Side-chain substitutions in a nanobody against a Halobacterium NUDIX protein

The site on this NUDIX domain-containing protein from Halobacterium poses a mixed chemical problem. Strands bearing aliphatic and aromatic side chains lie beside a short stretch of helix and loops with acidic residues, so a binder must cover nonpolar surface while accommodating charges and exposed backbone. All structures and binding effects described here are computed, not measured.

Target sequence: MDDYALVLNVDAAVVRGDDYLVVKRSSEEEHAAGTLSFPGRKVDSDALGDAIRETARREDHDEVGVETGVVEYVTGSPFTANESTECLNVVVHCEYESGEPEVREPEEVADVFWLGYDELADHKDVPEQVREYADAVEASR

Starting nanobody (VHH): QVQLQESGGGLVQAGGSLRLSCAVSGITVSILIMYWYRQAPGKQRELVAIILPDDITLYADSAKGRFTISRDNTKNTVYLQMDNLKPEDTAVYYCNADGSIGDYWGQGTQVTVSS

Backbone model:
């Protein structure tokens, strides 16, 4: 157990007009299985410059197959995972540019689709924290 | 043009302290994600610390509890306070700004920690 480990994660809120790109977490995920969230990825330890923004762009491409342009910081959220792992989640707003969303990492993602903000706010499978992230992104736009 | 200038490095005995500065010009530091990286000889460059625009911070395990990143918006400068230094902290330290083009780095400042 590593009490000093911090995990930096980036959640990419990809926006196309009024729609947010959401992923459904695989039933094989240890945490949050079956819930809806934004595409997200841990920042690599060897990232060079613009680590958060480049991680978001790579995740958008590698996980769900979309290309994005402008990436803007929205908020940061510390939390503890697995009862001992300290994490920092950074939420960024990514402007959709191209690509048809598809599942590229089926071990982590069961489905991907566009969801309007109003639908996201009322969706039973959207955790409160993800709803708060979506609210923060909507307010920044 | 965005420019970053590191300073404050030097030779220090183990257990000592140094404060690094990163002076930023061409953009207001208060709206940036700012990073400190370091590179020891023969090693890959590694992330040391991050500070977000709302002052949330993250540290590498090797730095946690000993290093403190901070920002002074009136001087447009980011700091890395390094306490209880160890020989393994010997490296060139670099700052980096959110939104920089790929290899946009200052020249770095050398930190050497002697036993």
């Amino acid at each position: 157990m590593d009490d000093y480990a911090l995990v930096l994660n980036v959640d990419a809120a990809v926006v196309r007009g009024d729609d947010y790109l959401v992923v459904k977490r695989s039933s094989e995920e240890e945490h949050a299985a079956g819930t809806l969230s934004f595409p997200g990825r841990k920042v690599d330890s060897d990232a060079l410059g613009d680590a958060i923004r480049e991680t978001a762009r790579r995740e958008d491409h590698d996980e769900v197959g979309v290309e994005t342009g402008v990436v803007e910081y929205v908020t940061g959220s510390p939390f503890t995972a697995n009862e001992s792992t300290e994490c920092l989640n950074v939420v960024v707003h990514c402007e959709y540019e191209s690509g048809e969303p598809e599942v590229r990492e089926p071990e982590e993602v069961a489905d991907v689709f566009w969801l309007g903000y109003d639908e996201l706010a009322d969706h039973k499978d959207v955790p409160e924290q993800v709803r708060e992230y979506a609210d923060a992104v909507e307010a920044s736009r | 043009q965005v420019q970053l200038q590191e300073s404050g490095g030097g030779l220090v005995q183990a257990g000592g302290s140094l404060r690094l500065s990163c002076a930023v010009s061409g953009i207001t530091v208060s709206i940036l994600i700012m990073y400190w990286y370091r590179q020891a000889p023969g090693k890959q460059r590694e992330l040391v610390a991050i500070i977000l625009p709302d002052d949330i911070t993250l540290y590498a395990d090797s730095a946690k509890g000993r290093f403190t990143i901070s920002r002074d918006n009136t001087k447009n400068t980011v700091y890395l306070q390094m306490d209880n230094l160890k020989p393994e902290d010997t490296a060139v330290y670099y700052c980096n700004a959110d939104g920089s083009i790929g290899d946009y780095w200052g020249q770095g400042t050398q930190v050497t920690v002697s036993s």

Residues are numbered sequentially along each chain, not by an antibody scheme. Substitutions are always in the binder, and each step modifies the best design so far.

The first step is I56->S in CDR2, where the isoleucine rests on target G76. Taken on its own, it appears to disfavor binding and is dropped. The variant cannot be placed reliably, but a small polar serine plausibly covers this strand less well.

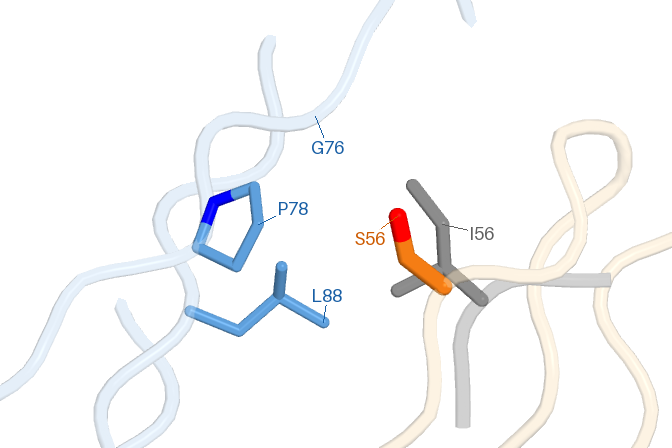
I56->S near target G76, P78 and L88, with the old side chain gray, the new one orange and target residues blue. Only one of the repeated predictions is pictured each time, with dashes for its possible hydrogen bonds; only those that persist from model to model count as bonds in the text.

Step 2 is L52->E/L58->N/N96->G. The CDR2 leucines touch target Y73, L88 and V90 (from position 52) and L6 and L88 (from 58), while N96 in CDR3 meets target G49. Predicted binding worsens sharply, and the set is discarded. No dependable pose emerges. Burying polar groups against a hydrophobic surface is a likely cost, though the substitutions cannot be judged separately.

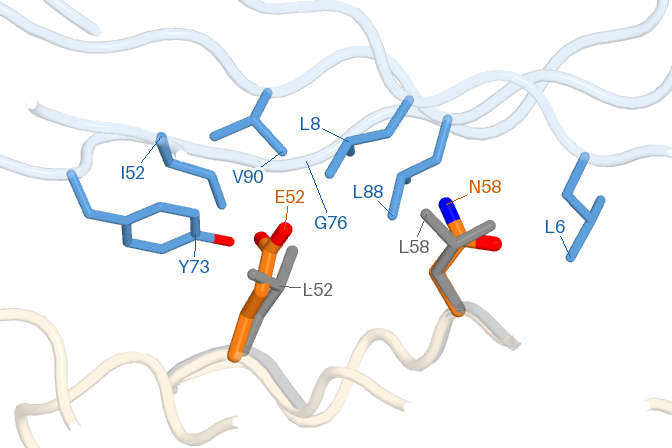
L52->E/L58->N laid onto the earlier design's pose, near target L6, Y73, L88 and V90.

Step 3, L52->E/D54->G/L58->N, replaces the same leucines along with D54, which hydrogen-bonds to target Y73. Predicted affinity falls far below the best design so far, again with an uncertain pose, and the variant is set aside. The leucine replacements shared with step 2 are the natural suspects, although losing the hydrogen bond may also contribute.

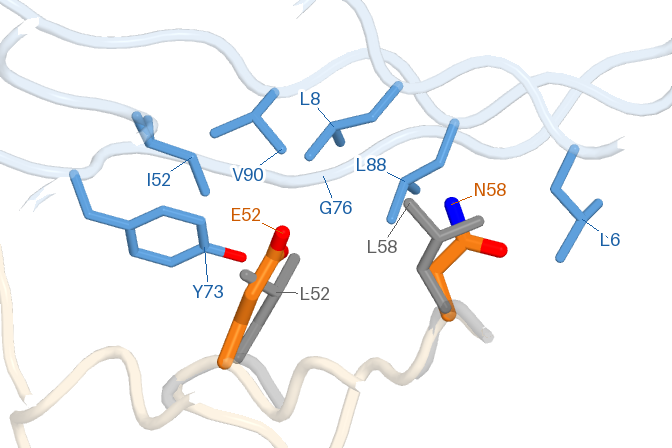
L52->E/L58->N from step 3, overlaid on the earlier pose beside target L6, Y73, L88 and V90.

Step 4 is S100->R, at a CDR3 serine with no persistent target contact. The variant's affinity probably stays level, so serine remains. The arginine forms a salt bridge with target E72, whose benefit may be offset by desolvating the charges and restraining a flexible side chain.

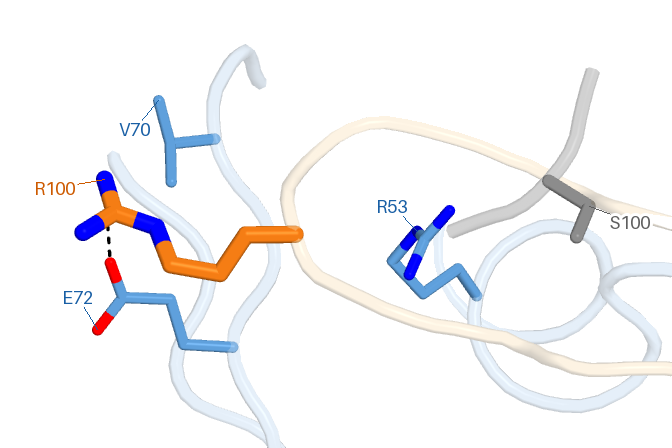
S100->R near target R53, V70 and E72, with the old binder laid onto the new pose.

In step 5, L58->F replaces the leucine lying on target L6 and L88. Predicted affinity is maintained, and the substitution is not adopted. The ring keeps those contacts and reaches target V7 and C87, while binder Y37 gains a hydrogen bond to the backbone of target G49. Wider contact evidently need not mean a better fit.

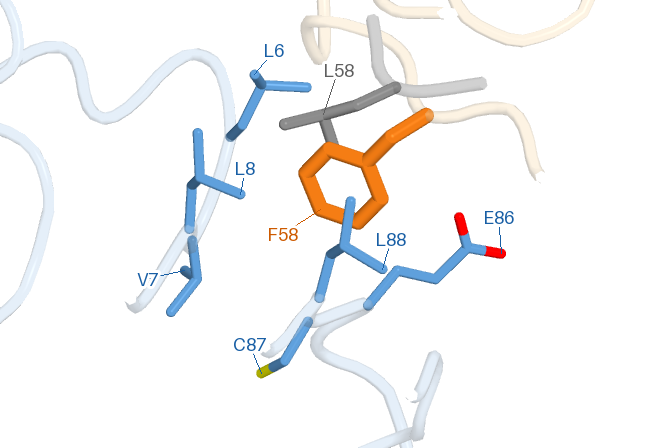
L58->F among target L6, V7, C87 and L88.

Step 6 is Y59->T, at a CDR2 residue that only grazes target L6. By itself, it appears to favor binding, and it is carried forward. Threonine makes just as little contact, but binder A60 now meets target L6 and binder D98 meets target D50. The effect may be indirect, through a small shift in how the nanobody sits.

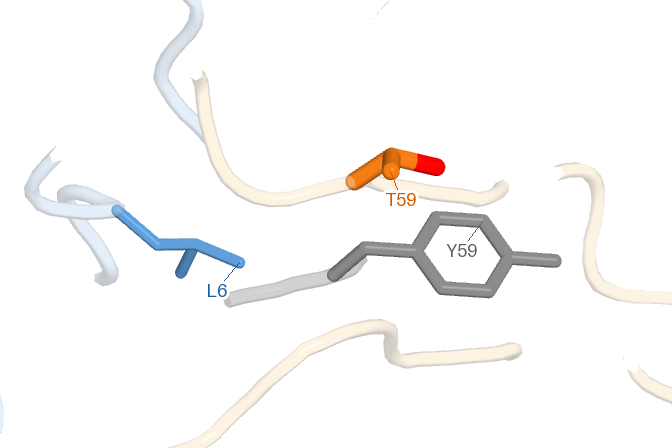
Y59->T beside target L6.

Step 7 is L52->W/I56->F/L58->G. At this stage the original residues cover target Y73, L88 and V90 (from 52), G76, P78 and L88 (from 56), and L6 and E86 through L88 (from 58). Modelled binding worsens greatly, and none is kept. With no reliable pose, one can only infer that the rings crowd the strands, that glycine leaves a gap, or both.

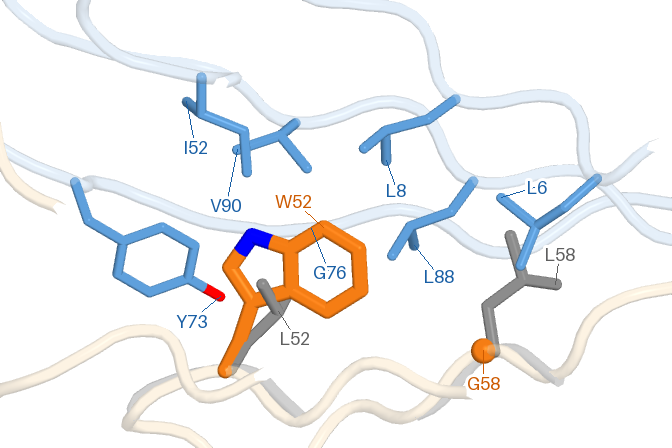
L52->W/L58->G laid onto the earlier pose, near target L6, Y73, L88 and V90.

Step 8 is D55->G/D98->E/G99->L. D55 has no lasting target contact. In CDR3, D98 lies near the like-charged target D50 and forms a salt bridge and a backbone hydrogen bond with target R53, which G99 only brushes. Predicted affinity increases greatly, and the variant becomes the best design so far.

E98 gives up the salt bridge and hydrogen-bonds to the backbone of target A51, I52 and R53. Its longer side chain may suit the start of this helix, where exposed amide groups attract a carboxylate. G55 stays off the target and L99 makes little contact in this model, but the gain belongs to the set as a whole.

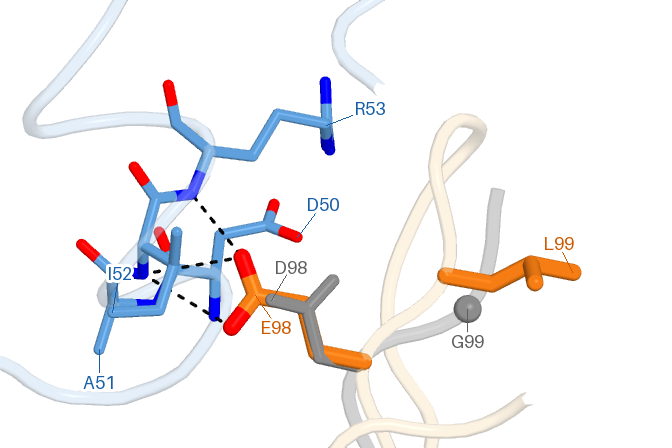
D98->E/G99->L beside target D50, A51, I52 and R53.

Step 9, S100->Y, replaces a serine that now skims target R53 and V70 through E72. The variant's affinity probably matches the best design so far, and it is not retained. Tyrosine lies against target V70 and makes a backbone hydrogen bond with target R53. As with arginine, a larger side chain at this apparently peripheral position seems to add little.

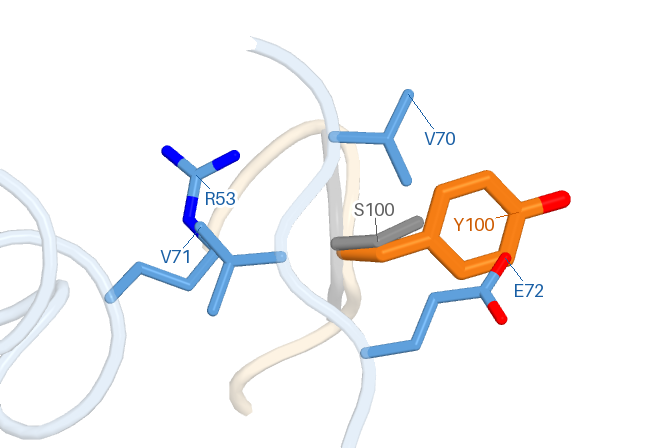
S100->Y near target R53, V70, V71 and E72.

Step 10 is E98->D/L99->G, replacing the glutamate bonded to the target helix backbone and the leucine that grazes target R53. Predicted affinity decreases steeply, so E98 and L99 stay. Aspartate regains the salt bridge with target R53 and bonds to the backbone of target A51 and I52, but no longer to that of R53. Because G55 is still present, the gain in step 8 appears to depend on the CDR3 pair, whose members remain unseparated.

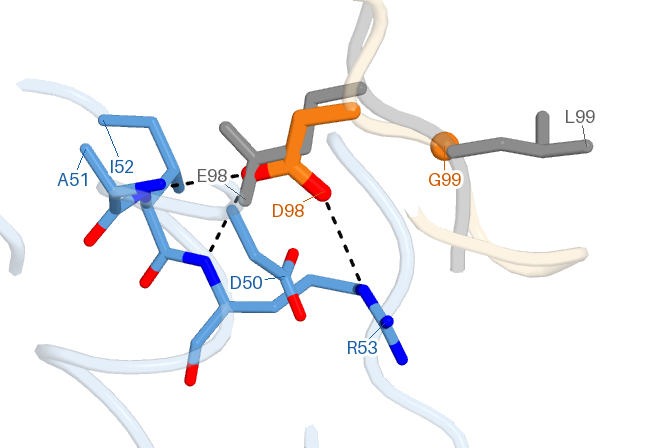
E98->D/L99->G beside target D50, A51, I52 and R53.

Step 11 is L52->I/S100->P. The leucine contacts target Y73, L88 and V90, and the serine lightly touches target R53 and V70 through E72. Together, the substitutions appear to favor binding, and both are carried forward. Binder I52 trades target V90 for G76, and P100 makes a backbone hydrogen bond with target R53. Binder I50 reaches target L88, and binder D54 gains hydrogen bonds to target T75 and the G76 backbone, although binder I56 leaves G76. The branched isoleucine may reseat CDR2, and proline may stiffen CDR3.

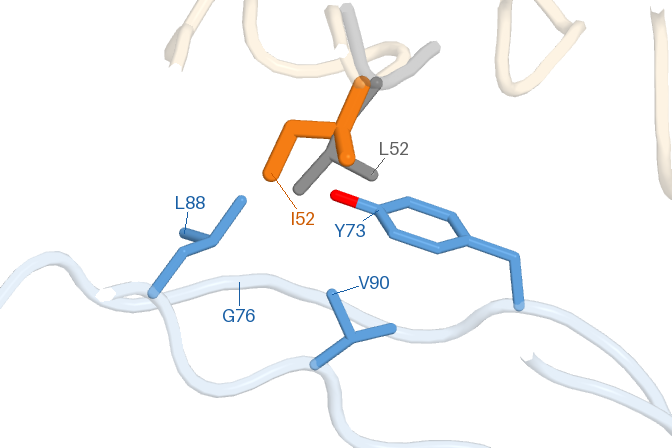
L52->I among target Y73, G76, L88 and V90.

Step 12 is I56->M/G102->D. The isoleucine rests on target P78 and L88, and the glycine sits loosely by target D50 and R53. Predicted binding holds, and the design is left unchanged. Methionine extends to target G76 and S77, while D102 hardly meets target R53. Elsewhere, binder I50 loses target L88 and binder L99 loses target Y73, so gains and losses may cancel.

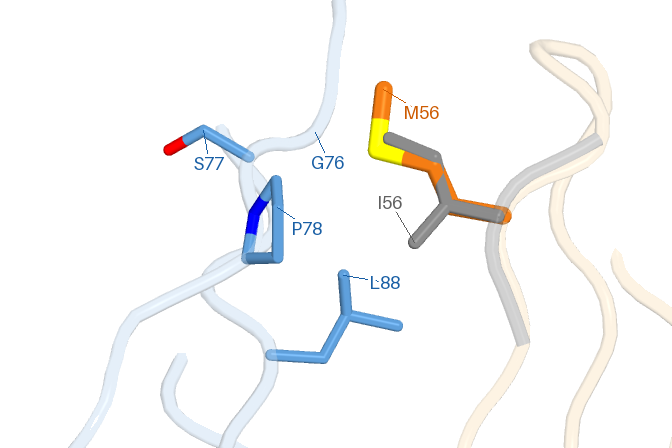
I56->M along target G76, S77, P78 and L88.

Step 13, I52->M, replaces the binder isoleucine touching target Y73, G76 and L88. Predicted affinity drops below the best design so far, and isoleucine stays. Methionine reaches target V90 instead of G76, as leucine did. Binder I50 loses target L8 and L88, and binder D54 loses its bond to target T75. Despite some new contacts elsewhere, the longer, flexible chain seems to hold CDR2 in a poorer position.

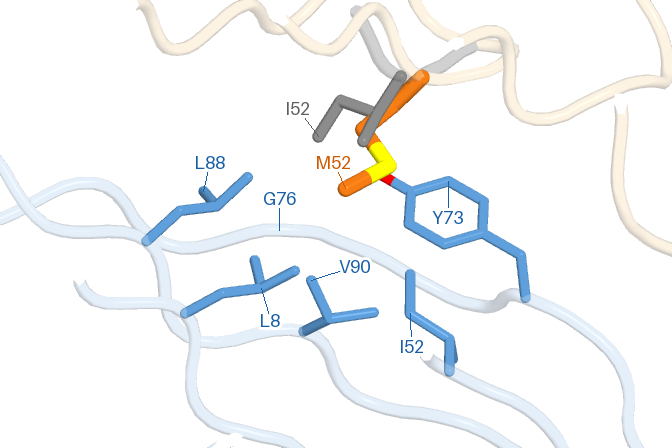
Binder I52->M near target Y73, G76, L88 and V90.

Step 14 is I33->L/P53->L. I33 in CDR1 touches target I52 and Y73, and P53 in CDR2 also lies on Y73. The variant's affinity probably sinks far below the best design so far, and it is discarded. The leucines keep the same partners, but binder D54 loses its hydrogen bonds to target Y73 and T75, and binder I50 leaves target L88. Removing proline may loosen CDR2, or either leucine may displace it.

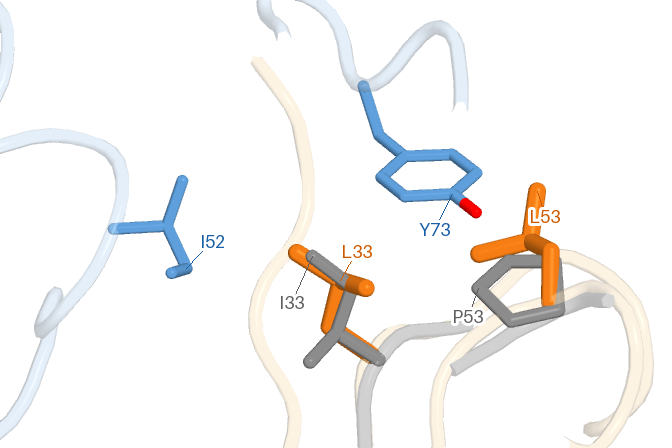
I33->L/P53->L beside target I52 and Y73.

Step 15 applies L58->F to the current design, where the leucine covers target L6, E86, C87 and L88. Predicted affinity decreases, and leucine is retained. The ring touches only target V7 and L88. Binder I56 loses target L88, and binder A60 and D61 lose their contacts with target A5. Phenylalanine was neutral in step 5, so its fit apparently depends on the surrounding substitutions.

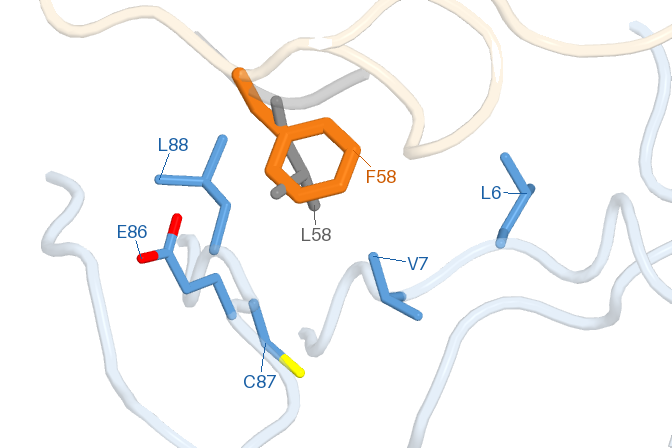
L58->F near target L6, V7, E86, C87 and L88.

Step 16 is L99->Y, at a leucine that by now nestles against target R53, V71 and Y73. Taken alone, it appears to disfavor binding and is not kept. Tyrosine only brushes target R53, and binder I50 loses target L88. The rigid ring probably cannot occupy the space that leucine fills.

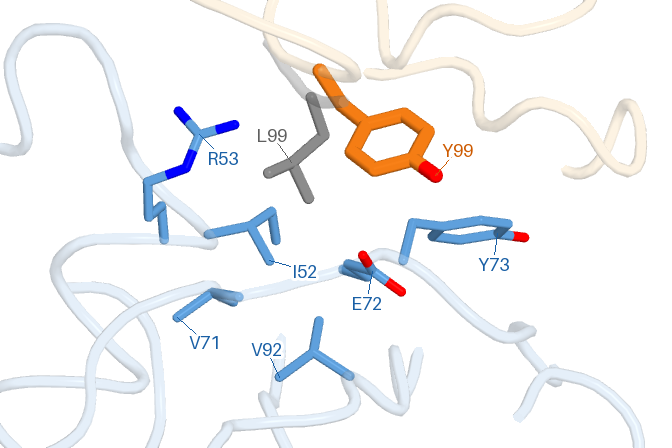
L99->Y near target R53, V71 and Y73.

The best design overall is that of step 11, carrying L52->I/D55->G/Y59->T/D98->E/G99->L/S100->P. It has a confidently modelled interface and is predicted to bind far better than the starting nanobody.

Final sequence: QVQLQESGGGLVQAGGSLRLSCAVSGITVSILIMYWYRQAPGKQRELVAIIIPDGITLTADSAKGRFTISRDNTKNTVYLQMDNLKPEDTAVYYCNAELPIGDYWGQGTQVTVSS

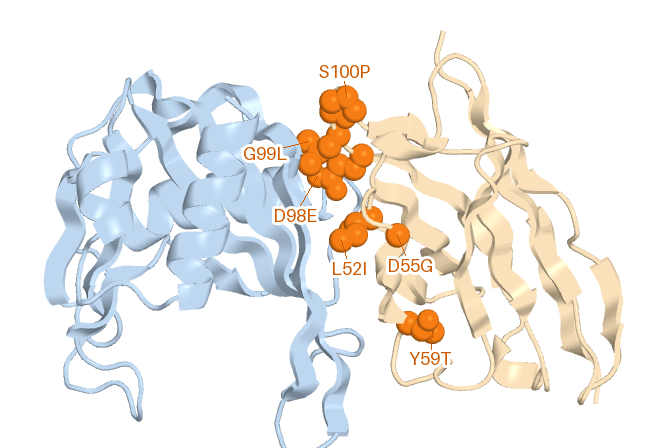
The final complex, with the target pale blue, the binder pale orange and side chains that differ from the start as orange spheres.

The predictions favor medium-sized aliphatic side chains over the target's strands and neighboring loop: binder I50, I52, I56 and L58 surround target L88 and extend to L6, L8, Y73 and P78. Binder I33 and P53 lie on target Y73, and binder D54 supplies hydrogen bonds to Y73, T75 and the G76 backbone. At the helix, the favored pair is glutamate at binder 98, bonding to the backbone of target A51 through R53, and leucine at 99, lying against R53, V71 and Y73. Threonine is preferred to tyrosine at binder 59, while position 100 tolerates varied side chains.

The models disfavor serine at binder 56, methionine at 52, aromatic rings at 58 or 99 in the final design, and leucines at 33 and 53 together. Combinations that put polar residues, glycine or bulky rings in place of the CDR2 leucines also fare poorly. Added salt bridges bring no evident benefit here, where close nonpolar fit and hydrogen bonds to the target backbone appear to matter more.